The target is a bacterial 3-oxoacyl-[acyl-carrier-protein] reductase: MENSDYRTVLVTGAASGIGRNIAEAFLRDGSKVHICDSSEPFVSDFLEANPMATATIADVSDNDGVERTFEDLEKHYGGLDTLILNAGIAGPTGAVEEITTDEWERCLAVNLSGSFYLVRLAVPLLKQRGSGCIITIASNAGLFGCPYRSPYVASKWAMIGLMKTWAMELGPHNIRVNAVCPTAVEGPRIEGVIARDAEKRDLTTKEIRDVYERQSSMRTFVTADDVSEMVLFIASDRCARISGQAIAVDGNTETLANWLDN

The starting design is an 84-residue minibinder: GSSSSSSDDDDLEEVRAMLYFYAKQLGLSVADAESGSISASSSSSSDGDDDDYMAYVDALMKKNDLKELQRIAIEAYRAYKRSR

In silico complex, binder last:
């Protein structure tokens, strides 16, 4: 029951994008996987492709939806070994004085409050197991300042602080808590960010992509597989003494400055 | 405030991002949007013309509500997976 072949994993925001790639990687590795996601059509597609998985339709900013997620999880699997906090939104792109209070509050509600709601319900189940793993999918924007992204940056920096705090509290219970901090991951999320930034600055998406690629020493984005491989490694018994760490998957981010100069 | 539509705005942003990515990978154009067909076998993927796929997405966003855009995004994702 406690080897990686039979662990029960909850992945949030997992009906599409990076979260789906992570959920499917755990399934291929032999884990039992429950997901939550707010999009009914994407959840339906996920379940069609992965009939052995289970799902709850919920917005993680809604505490009642988080409660239903754990009710469903317990009904299907009777416990939890690994929690992957991936649900999140990119938030607005804009100068700090142009971001609305509603945009600010929504980004924090999903990225920060939702993560807290999930952890507070996961912890009793992990303690009952006598071991466990929590991994937050943060960002290099949780390690650096990033122009025009105030609510996202705030939420991701806060998650690093919470990750370290929870690692301290939960270590005596044999529960490890870490963050994976990707740079831009090839996929829908970064294409949306690039498109919005290009519109805002009246530049091409190619010009904006070049700016973002120059932020890393390796001059590249990473793939969803790069992230998923690190997540599976951190969740495995091979990382038994890794806790309280923010682990970048980024080709070495030098800066998140997004100016046009070289 | 005016927060009554903020979750719909998040969903529209997600769908737009998905459509940009998958349309780019599939080489879709405005003609594909007007026909309503998505087929990886009929298009040269990785053609690299960013303007064609952006026009495709712009056309879809003008003509469709969120529910239909989500359906189209799922079809594009499925076509993308088949083309790999």
């Amino acid at each position: 029951m406690e080897n990686s072949d039979y662990r029960t994993v909850l992945v949030t925001g997992a009906a599409s994008g990076i979260g789906r790639n992570i959920a499917e990687a755990f399934l291929r590795d032999g884990s039992k996987v429950h997901i939550c996601d707010s999009s009914e059509p994407f959840v339906s597609d996920f379940l069609e492709a992965n009939p052995m998985a289970t799902a709850t339709i919920a917005d993680v900013s809604d505490n009642d939806g988080v409660e239903r997620t754990f009710e469903d999880l317990e009904k299907h699997y009777g416990g939890l070994d690994t929690l992957i906090l991936n649900a999140g939104i990119a938030g607005p792109t804009g100068a700090v004085e142009e971001i609305t209070t509603d945009e600010w509050e929504r980004c924090l509600a999903v990225n920060l409050s939702g993560s807290f709601y999930l952890v507070r319900l996961a912890v009793p189940l992990l303690k009952q197991r006598g071991s466990g793993c929590i991994i937050t999918i943060a960002s290099n924007a949780g390690l650096f300042g990033c122009p025009y992204r105030s609510p996202y940056v705030a939420s991701k920096w806060a998650m690093i602080g919470l990750m370290k705090t929870w690692a301290m509290e939960l270590g005596p219970h044999n529960i490890r808590v870490n963050a994976v901090c990707p740079t831009a991951v090839e996929g829908p999320r970064i294409e949306g960010v690039i498109a919005r930034d290009a519109e805002k600055r009246d530049l091409t998406t190619k010009e904006i992509r070049d700016v973002y690629e120059r932020q890393s020493s390796m001059r590249t984005f990473v793939t969803a597989d790069d992230v998923s491989e690190m997540v599976l490694f951190i969740a495995s018994d091979r990382c038994a003494r890794i806790s309280g760490q923010a682990i970048a998957v980024d080709g070495n981010t030098e800066t998140l400055a997004n100016w046009l100069d070289n | 405030g005016s927060s009554s539509s903020s979750s719909d705005d998040d969903d529209l942003e997600e769908v737009r991002a998905m459509l940009y990515f998958y349309a780019k990978q599939l080489g879709l154009s405005v003609a594909d949007a007007e026909s309503g067909s998505i087929s990886a076998s009929s298009s040269s993927s990785s053609d690299g013309d960013d303007d064609d796929y952006m026009a495709y997405v712009d056309a879809l966003m003008k003509k469709n509500d969120l529910k239909e855009l989500q359906r189209i995004a799922i079809e594009a994702y499925r076509a993308y997976k088949r083309s790999r």

The binder's helix 1 lies along the target's Gly187 to Arg196 stretch and reaches Ile89 and Arg106. Its helix 4 meets the target helix carrying Pro41, Phe42, Asp45 and Glu48. All structures here, and all verdicts on whether binding rises, falls or holds, are computed rather than measured.

## Trial 1: positions 21 and 74

Binder Phe21 rests on target Gly187, Pro188 and Glu191, and binder Ile74 on target Pro41, Phe42 and Asp45. Are p.Phe21Tyr and p.Ile74Val bad news for binding?

No, good news: predicted binding rises, and both mutations are carried forward. Each new residue keeps its predecessor's partners, so the contacts don't explain the gain, and neither mutation can claim it alone.

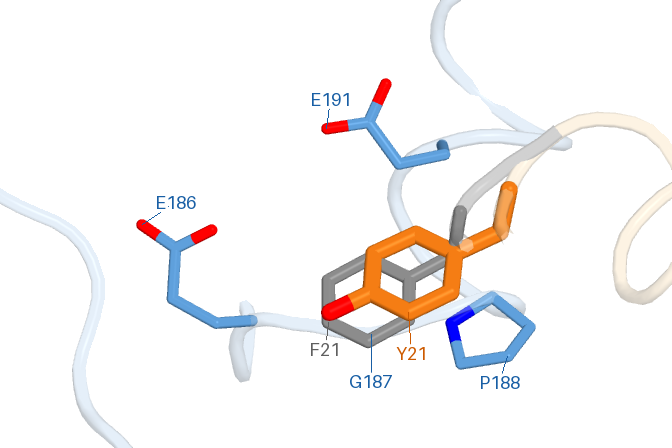
The p.Phe21Tyr site near target Gly187, Pro188 and Glu191, with the old side chain gray, the new one orange and target residues blue. In every panel, a dashed line is a polar contact in that particular model; a bond that most other predictions lack is treated as absent in the text.

## Trial 2: positions 13, 20, 77 and 78

Binder Glu13 pairs with target Arg196, Tyr20 touches target Glu191, Tyr77 leans on target Arg20, and Arg78 bridges to target Asp45 and Glu48. Would p.Glu13Tyr, p.Tyr20Trp, p.Tyr77Gly and p.Arg78Glu leave it binding any differently from the best design so far?

Yes, more weakly, by prediction. Trp20 adds target Ala195, but Tyr13 offers Arg196 only a hydrogen bond, Gly77 loses contact, and Glu78 faces two acids. Lost salt bridges and charge repulsion probably contribute.

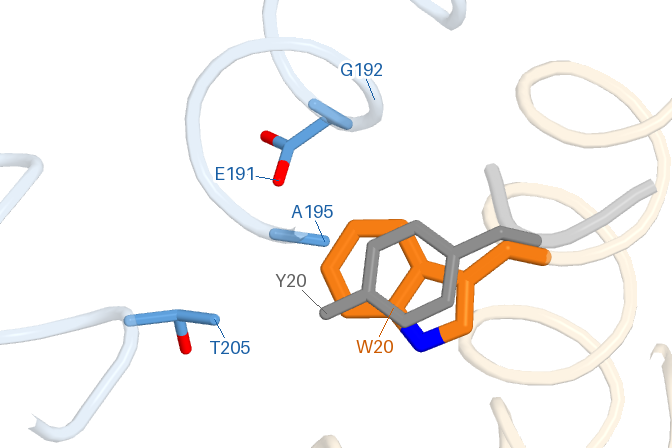
The p.Tyr20Trp site with target Glu191, Gly192, Ala195 and Thr205.

## Trial 3: positions 6 and 73

Binder Ser6 grazes target Asp102 and Arg106, while Ala73 sits against target Phe42. Do p.Ser6Arg and p.Ala73Met do anything to binding at all?

Yes, they weaken predicted binding greatly. Arg6 only brushes target Ser38, and Met73 still meets Phe42. Methionine may be too long for that spot, though the arginine could share the blame.

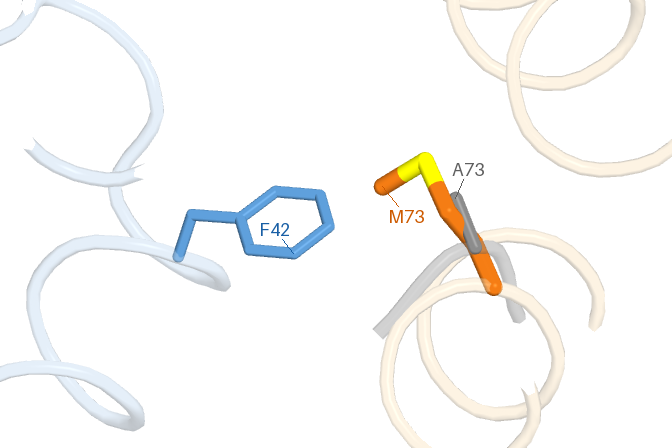
The p.Ala73Met site beside target Phe42.

## Trial 4: positions 21 and 50

Binder Tyr21 covers target Gly187, Pro188 and Glu191, and Asp50, in helix 3, hydrogen-bonds to target Thr205. Do p.Tyr21Val and p.Asp50His spell trouble?

Yes, modelled binding suffers. Val21 reaches only Pro188, His50 has no lasting partner, and binder Asp10 loses its salt bridge to target Arg106. A short, branched side chain probably cannot cover the surface a flat ring does.

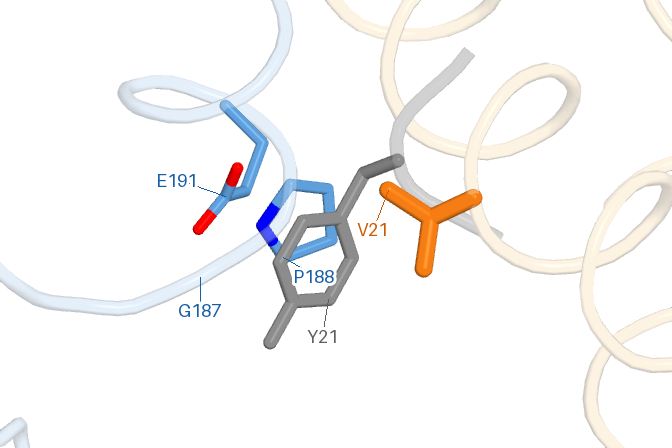
The p.Tyr21Val site with target Gly187, Pro188 and Glu191.

## Trial 5: positions 21 and 78

Would p.Tyr21Arg, replacing the ring on target Gly187, Pro188 and Glu191, and p.Arg78Lys, replacing the partner of target Asp45 and Glu48, change how the binder holds?

Yes, it is predicted to hold far more weakly. Lys78 keeps the salt bridges, and Arg21 touches Pro188 and pairs with Glu191. However, the Gly187 contact goes and the binder shifts, suggesting that a charge pair is a poor substitute for the ring.

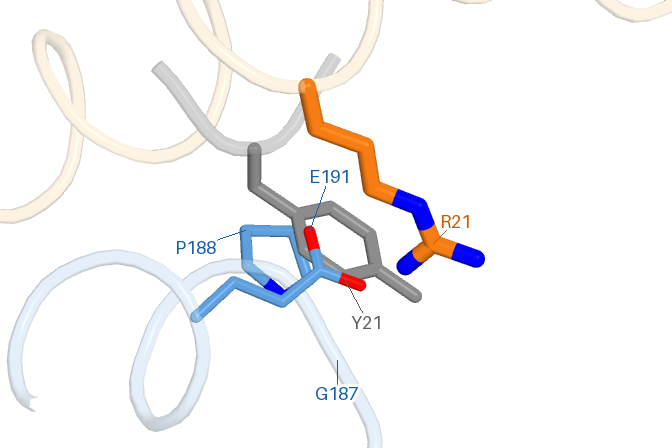
The p.Tyr21Arg site with target Gly187, Pro188 and Glu191.

## Trial 6: positions 10 and 67

Binder Asp10 pairs with target Arg106, and Lys67 skims target Glu40 and Pro41. Do p.Asp10Glu and p.Lys67Arg have any effect?

Yes, they weaken computed binding. Glu10 keeps its salt bridge and adds packing on target Ile89 and Arg106, while Arg67 pairs with Glu40. These contacts look favorable and leave the decline unexplained.

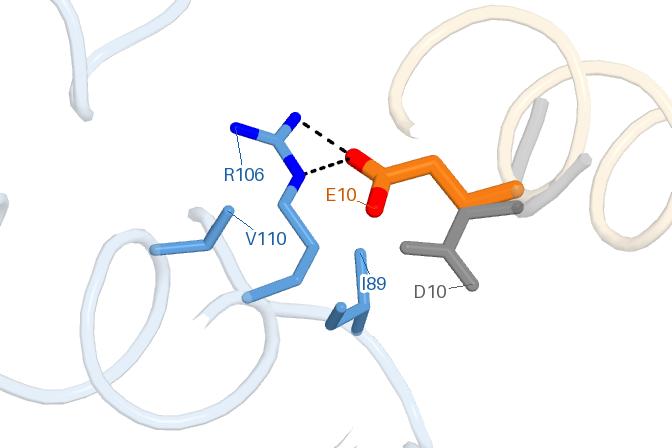
The p.Asp10Glu site with target Ile89, Arg106 and Val110.

## Trial 7: positions 14 and 50

Binder Glu14 hardly reaches target Arg189, and Asp50 hydrogen-bonds to target Thr205. Are p.Glu14Leu and p.Asp50Ile bad news?

No, the prediction is neutral, and the best design so far stays. Leu14 lies against Arg189, while Ile50 lets go of the target. The Thr205 bond seems dispensable, unless the leucine offsets its loss.

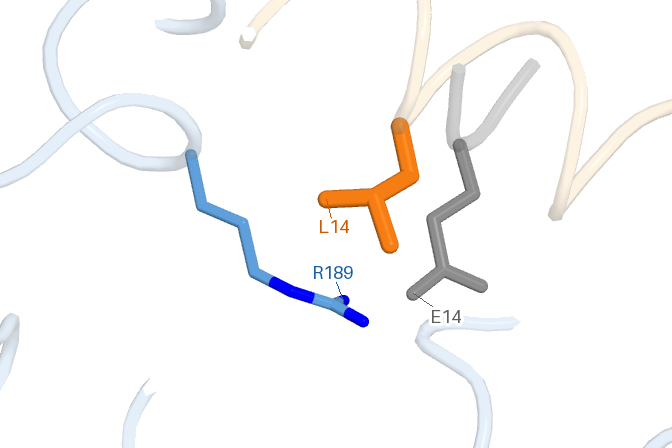
The p.Glu14Leu site beside target Arg189.

## Trial 8: positions 10, 13, 21 and 50

Binder Asp10 and Glu13 pair with target Arg106 and Arg196, Tyr21 covers the target's Pro188 patch, and Asp50 holds target Thr205. Would p.Asp10Glu, p.Glu13Asp, p.Tyr21Phe and p.Asp50Gly make it bind differently?

Yes, more weakly in the model. Glu10 keeps Arg106 and adds target Ile89, and Phe21 keeps the ring's contacts, but Asp13 and Gly50 touch nothing steadily. Aspartate is plausibly too short to reach Arg196 from position 13.

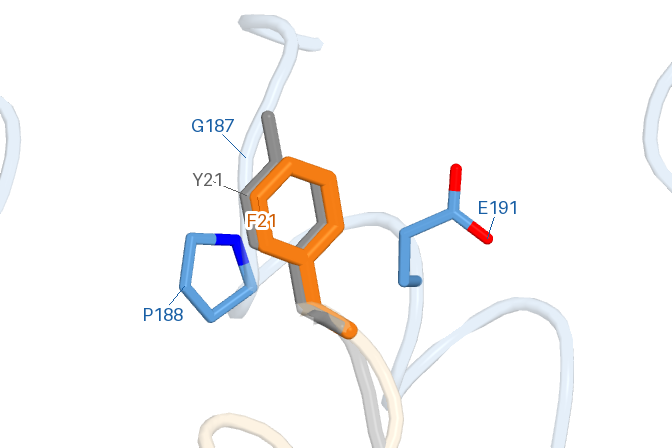
The p.Tyr21Phe site with target Gly187, Pro188 and Glu191.

## Trial 9: positions 21 and 24

Binder Tyr21 rests on target Gly187, Pro188 and Glu191, and Lys24 pairs with that same glutamate. Do p.Tyr21Gln and p.Lys24Asp matter to binding?

Yes, predicted binding falls sharply, and the binder cannot be placed reliably. With no contacts to read, one can only infer that removing the ring while putting an acid near Glu191 undermines this patch.

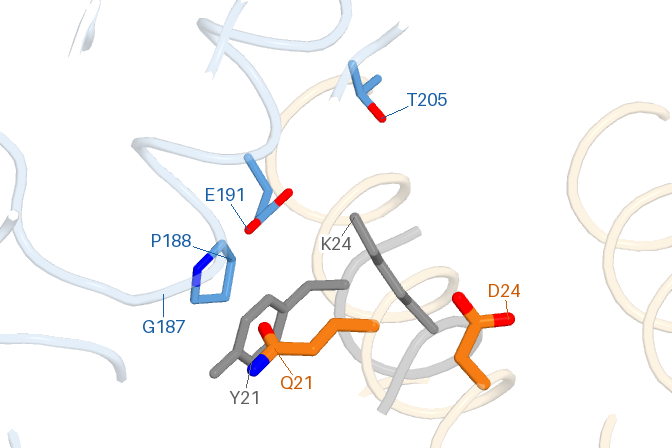
The p.Tyr21Gln and p.Lys24Asp sites with target Gly187, Pro188, Glu191 and Thr205.

## Trial 10: positions 17 and 74

Binder Ala17 sits on target Pro188, and Val74 on target Pro41, Phe42 and Asp45. Are p.Ala17Phe and p.Val74His bad for binding?

Yes, predicted binding suffers badly, and no trustworthy arrangement emerges. Both mutations put rings where small side chains meet the target, so crowding at either site is a reasonable guess.

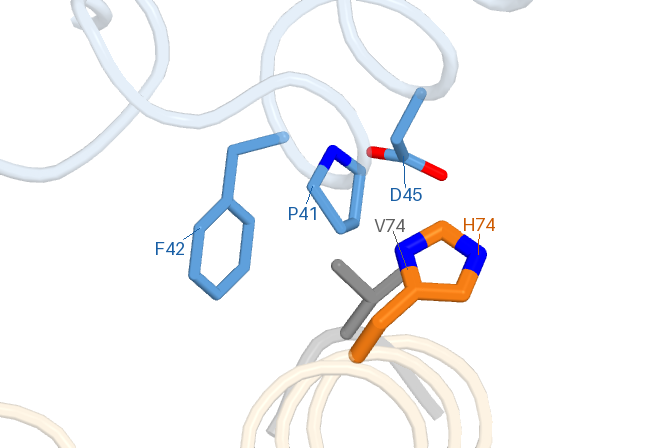
The p.Val74His site with target Pro41, Phe42 and Asp45.

## Trial 11: positions 10, 24, 67 and 73

Binder Asp10 and Lys24 pair with target Arg106 and Glu191, Lys67 skims target Glu40 and Pro41, and Ala73 meets target Phe42. Would p.Asp10Glu, p.Lys24His, p.Lys67Glu and p.Ala73Val leave it binding any differently?

No, essentially no differently by prediction, and none is kept. Both salt bridges go, with Glu10 settling on target Ile89 and Gly91. Glu67 touches Pro41 but nears the like-charged Glu40, and Val73 stays on Phe42. Those bridges appear expendable here, perhaps offset by new packing.

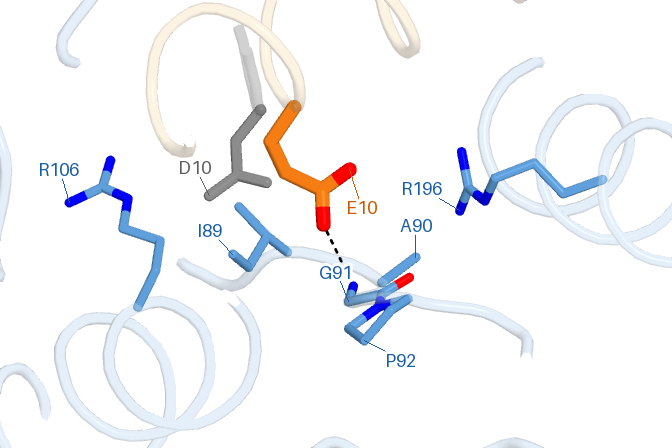
The p.Asp10Glu site with target Ile89, Gly91, Arg106 and Arg196.

## Trial 12: positions 71 and 78

Binder Arg71 lies on target Pro41, and Arg78 bridges to target Asp45 and Glu48. Do p.Arg71Lys and p.Arg78Leu do anything at all?

Yes, they greatly weaken modelled binding. Lys71 still lies on Pro41, but Leu78 merely grazes Asp45. Leaving the target's acids without a positive partner is the likelier cause.

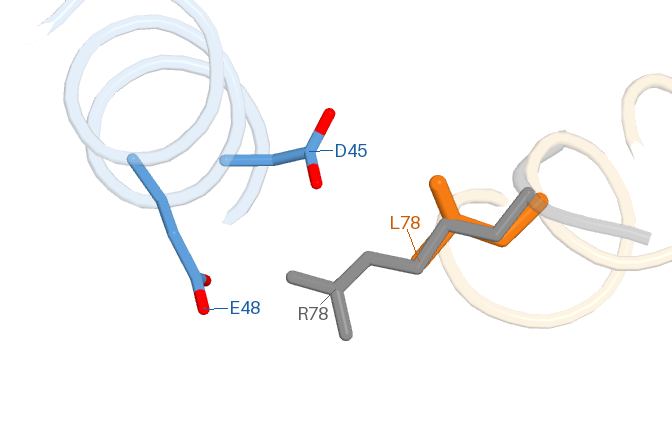
The p.Arg78Leu site with target Asp45 and Glu48.

## Trial 13: positions 17, 20, 57 and 67

Binder Ala17 touches target Pro188, Tyr20 touches target Glu191, Val57 has no steady partner, and Lys67 skims target Glu40 and Pro41. Do p.Ala17Asp, p.Tyr20Arg, p.Val57Ala and p.Lys67Leu spell trouble?

No, predicted binding rises, and all four are carried forward. Asp17 keeps Pro188 and pairs with target Arg196, while Leu67 settles on Pro41. Binder Arg20 and Ala57 make no lasting contact. A compact acid near arginine and a nonpolar side chain on proline may both help, though neither is tested alone.

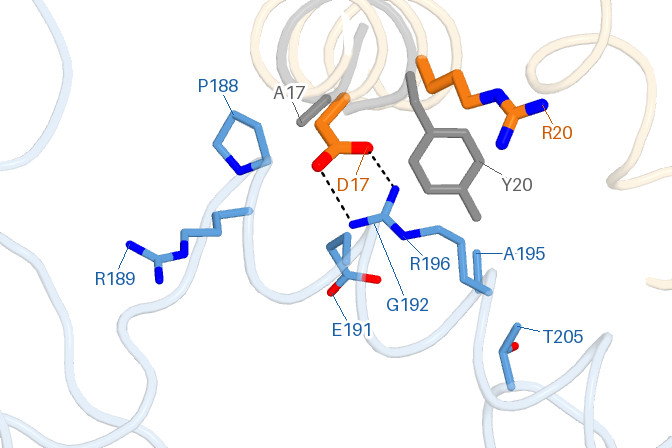
The p.Ala17Asp and p.Tyr20Arg sites with target Pro188, Glu191, Ala195 and Arg196.

## Trial 14: positions 11 and 53

Binder Asp11 and Tyr53 have no steady contact with the target. Would p.Asp11Lys and p.Tyr53Ala leave it binding differently from the best design so far?

Yes, more strongly by prediction, and both are kept. Lys11 pairs with target Asp59, despite lying near the positive target Arg106, and Ala53 remains out of contact. Binder Asp50 regains the bond to target Thr205 lost in trial 13. The new salt bridge is a plausible reason, but the alanine could help indirectly.

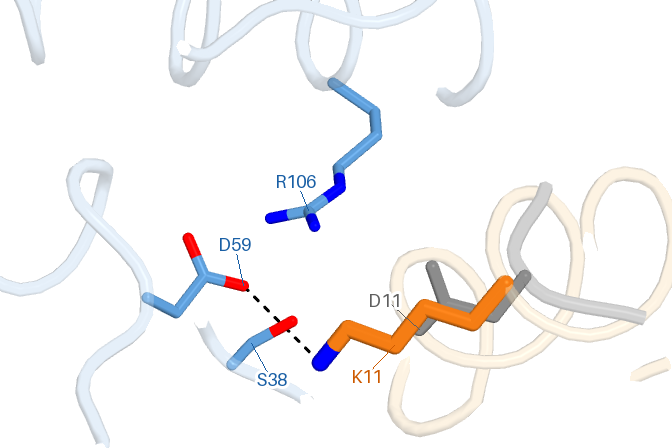
The p.Asp11Lys site with target Ser38, Asp59 and Arg106.

## Trial 15: positions 6 and 9

Binder Ser6 brushes target Arg106, and Asp9 has no steady partner. Do p.Ser6Pro and p.Asp9Arg do anything to binding?

Not really: the prediction is neutral, and neither is kept. Pro6 rests on Arg106, and Arg9 only grazes target Asp102. These contacts at the rim probably count for little.

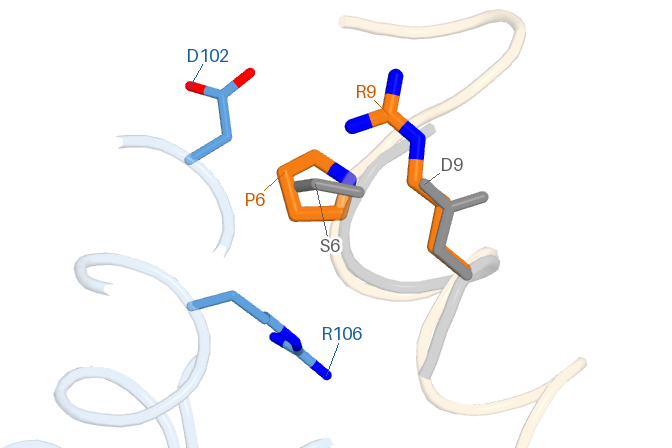
The p.Ser6Pro and p.Asp9Arg sites with target Asp102 and Arg106.

## What does this target want from a binder?

The overall best comes from trial 14, with a confidently modelled interface and far better predicted binding than the start: GSSSSSSDDDKLEEVRDMLRYYAKQLGLSVADAESGSISASSSSSSDGDDDDAMAYADALMKKNDLLELQRIAVEAYRAYKRSR

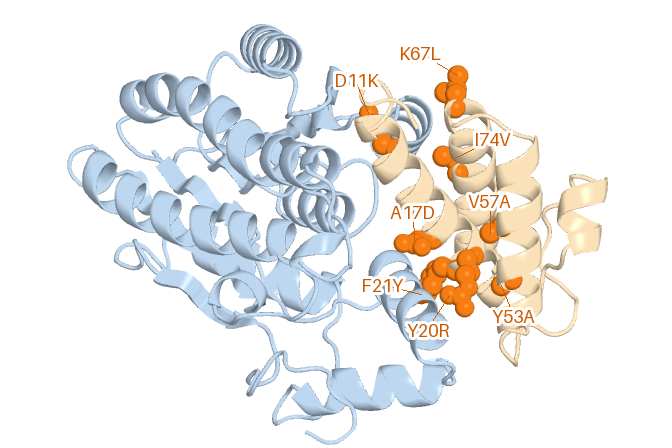
The whole final complex, with the target pale blue, the binder pale orange and side chains that differ from the start as orange spheres.

The predictions favor two packed patches flanked by matching charges, though mutations always come in groups, so each preference is inferred.

On binder helix 1, they favor an aromatic ring at 21, tyrosine in the best design, over target Gly187, Pro188 and Glu191, with Met18 spanning target Pro188 and Phe42. Glu13 and Asp17 suit target Arg196, and Lys11 suits target Asp59. Binder Asp10 and Glu14 pair with target Arg106 and Arg189, but seem more replaceable.

On helix 4, they favor nonpolar Leu67 on target Pro41 and compact residues at 73 and 74 against target Phe42. Tyr77 rests on target Arg20, and binder Arg78 supplies the positive charge for target Asp45 and Glu48.

The predictions argue against losing the ring at 21, adding rings at 17 or 74, placing a long side chain at 73, shortening Glu13, or removing the positive charge at 78. An extra salt bridge alone does not assure better predicted binding.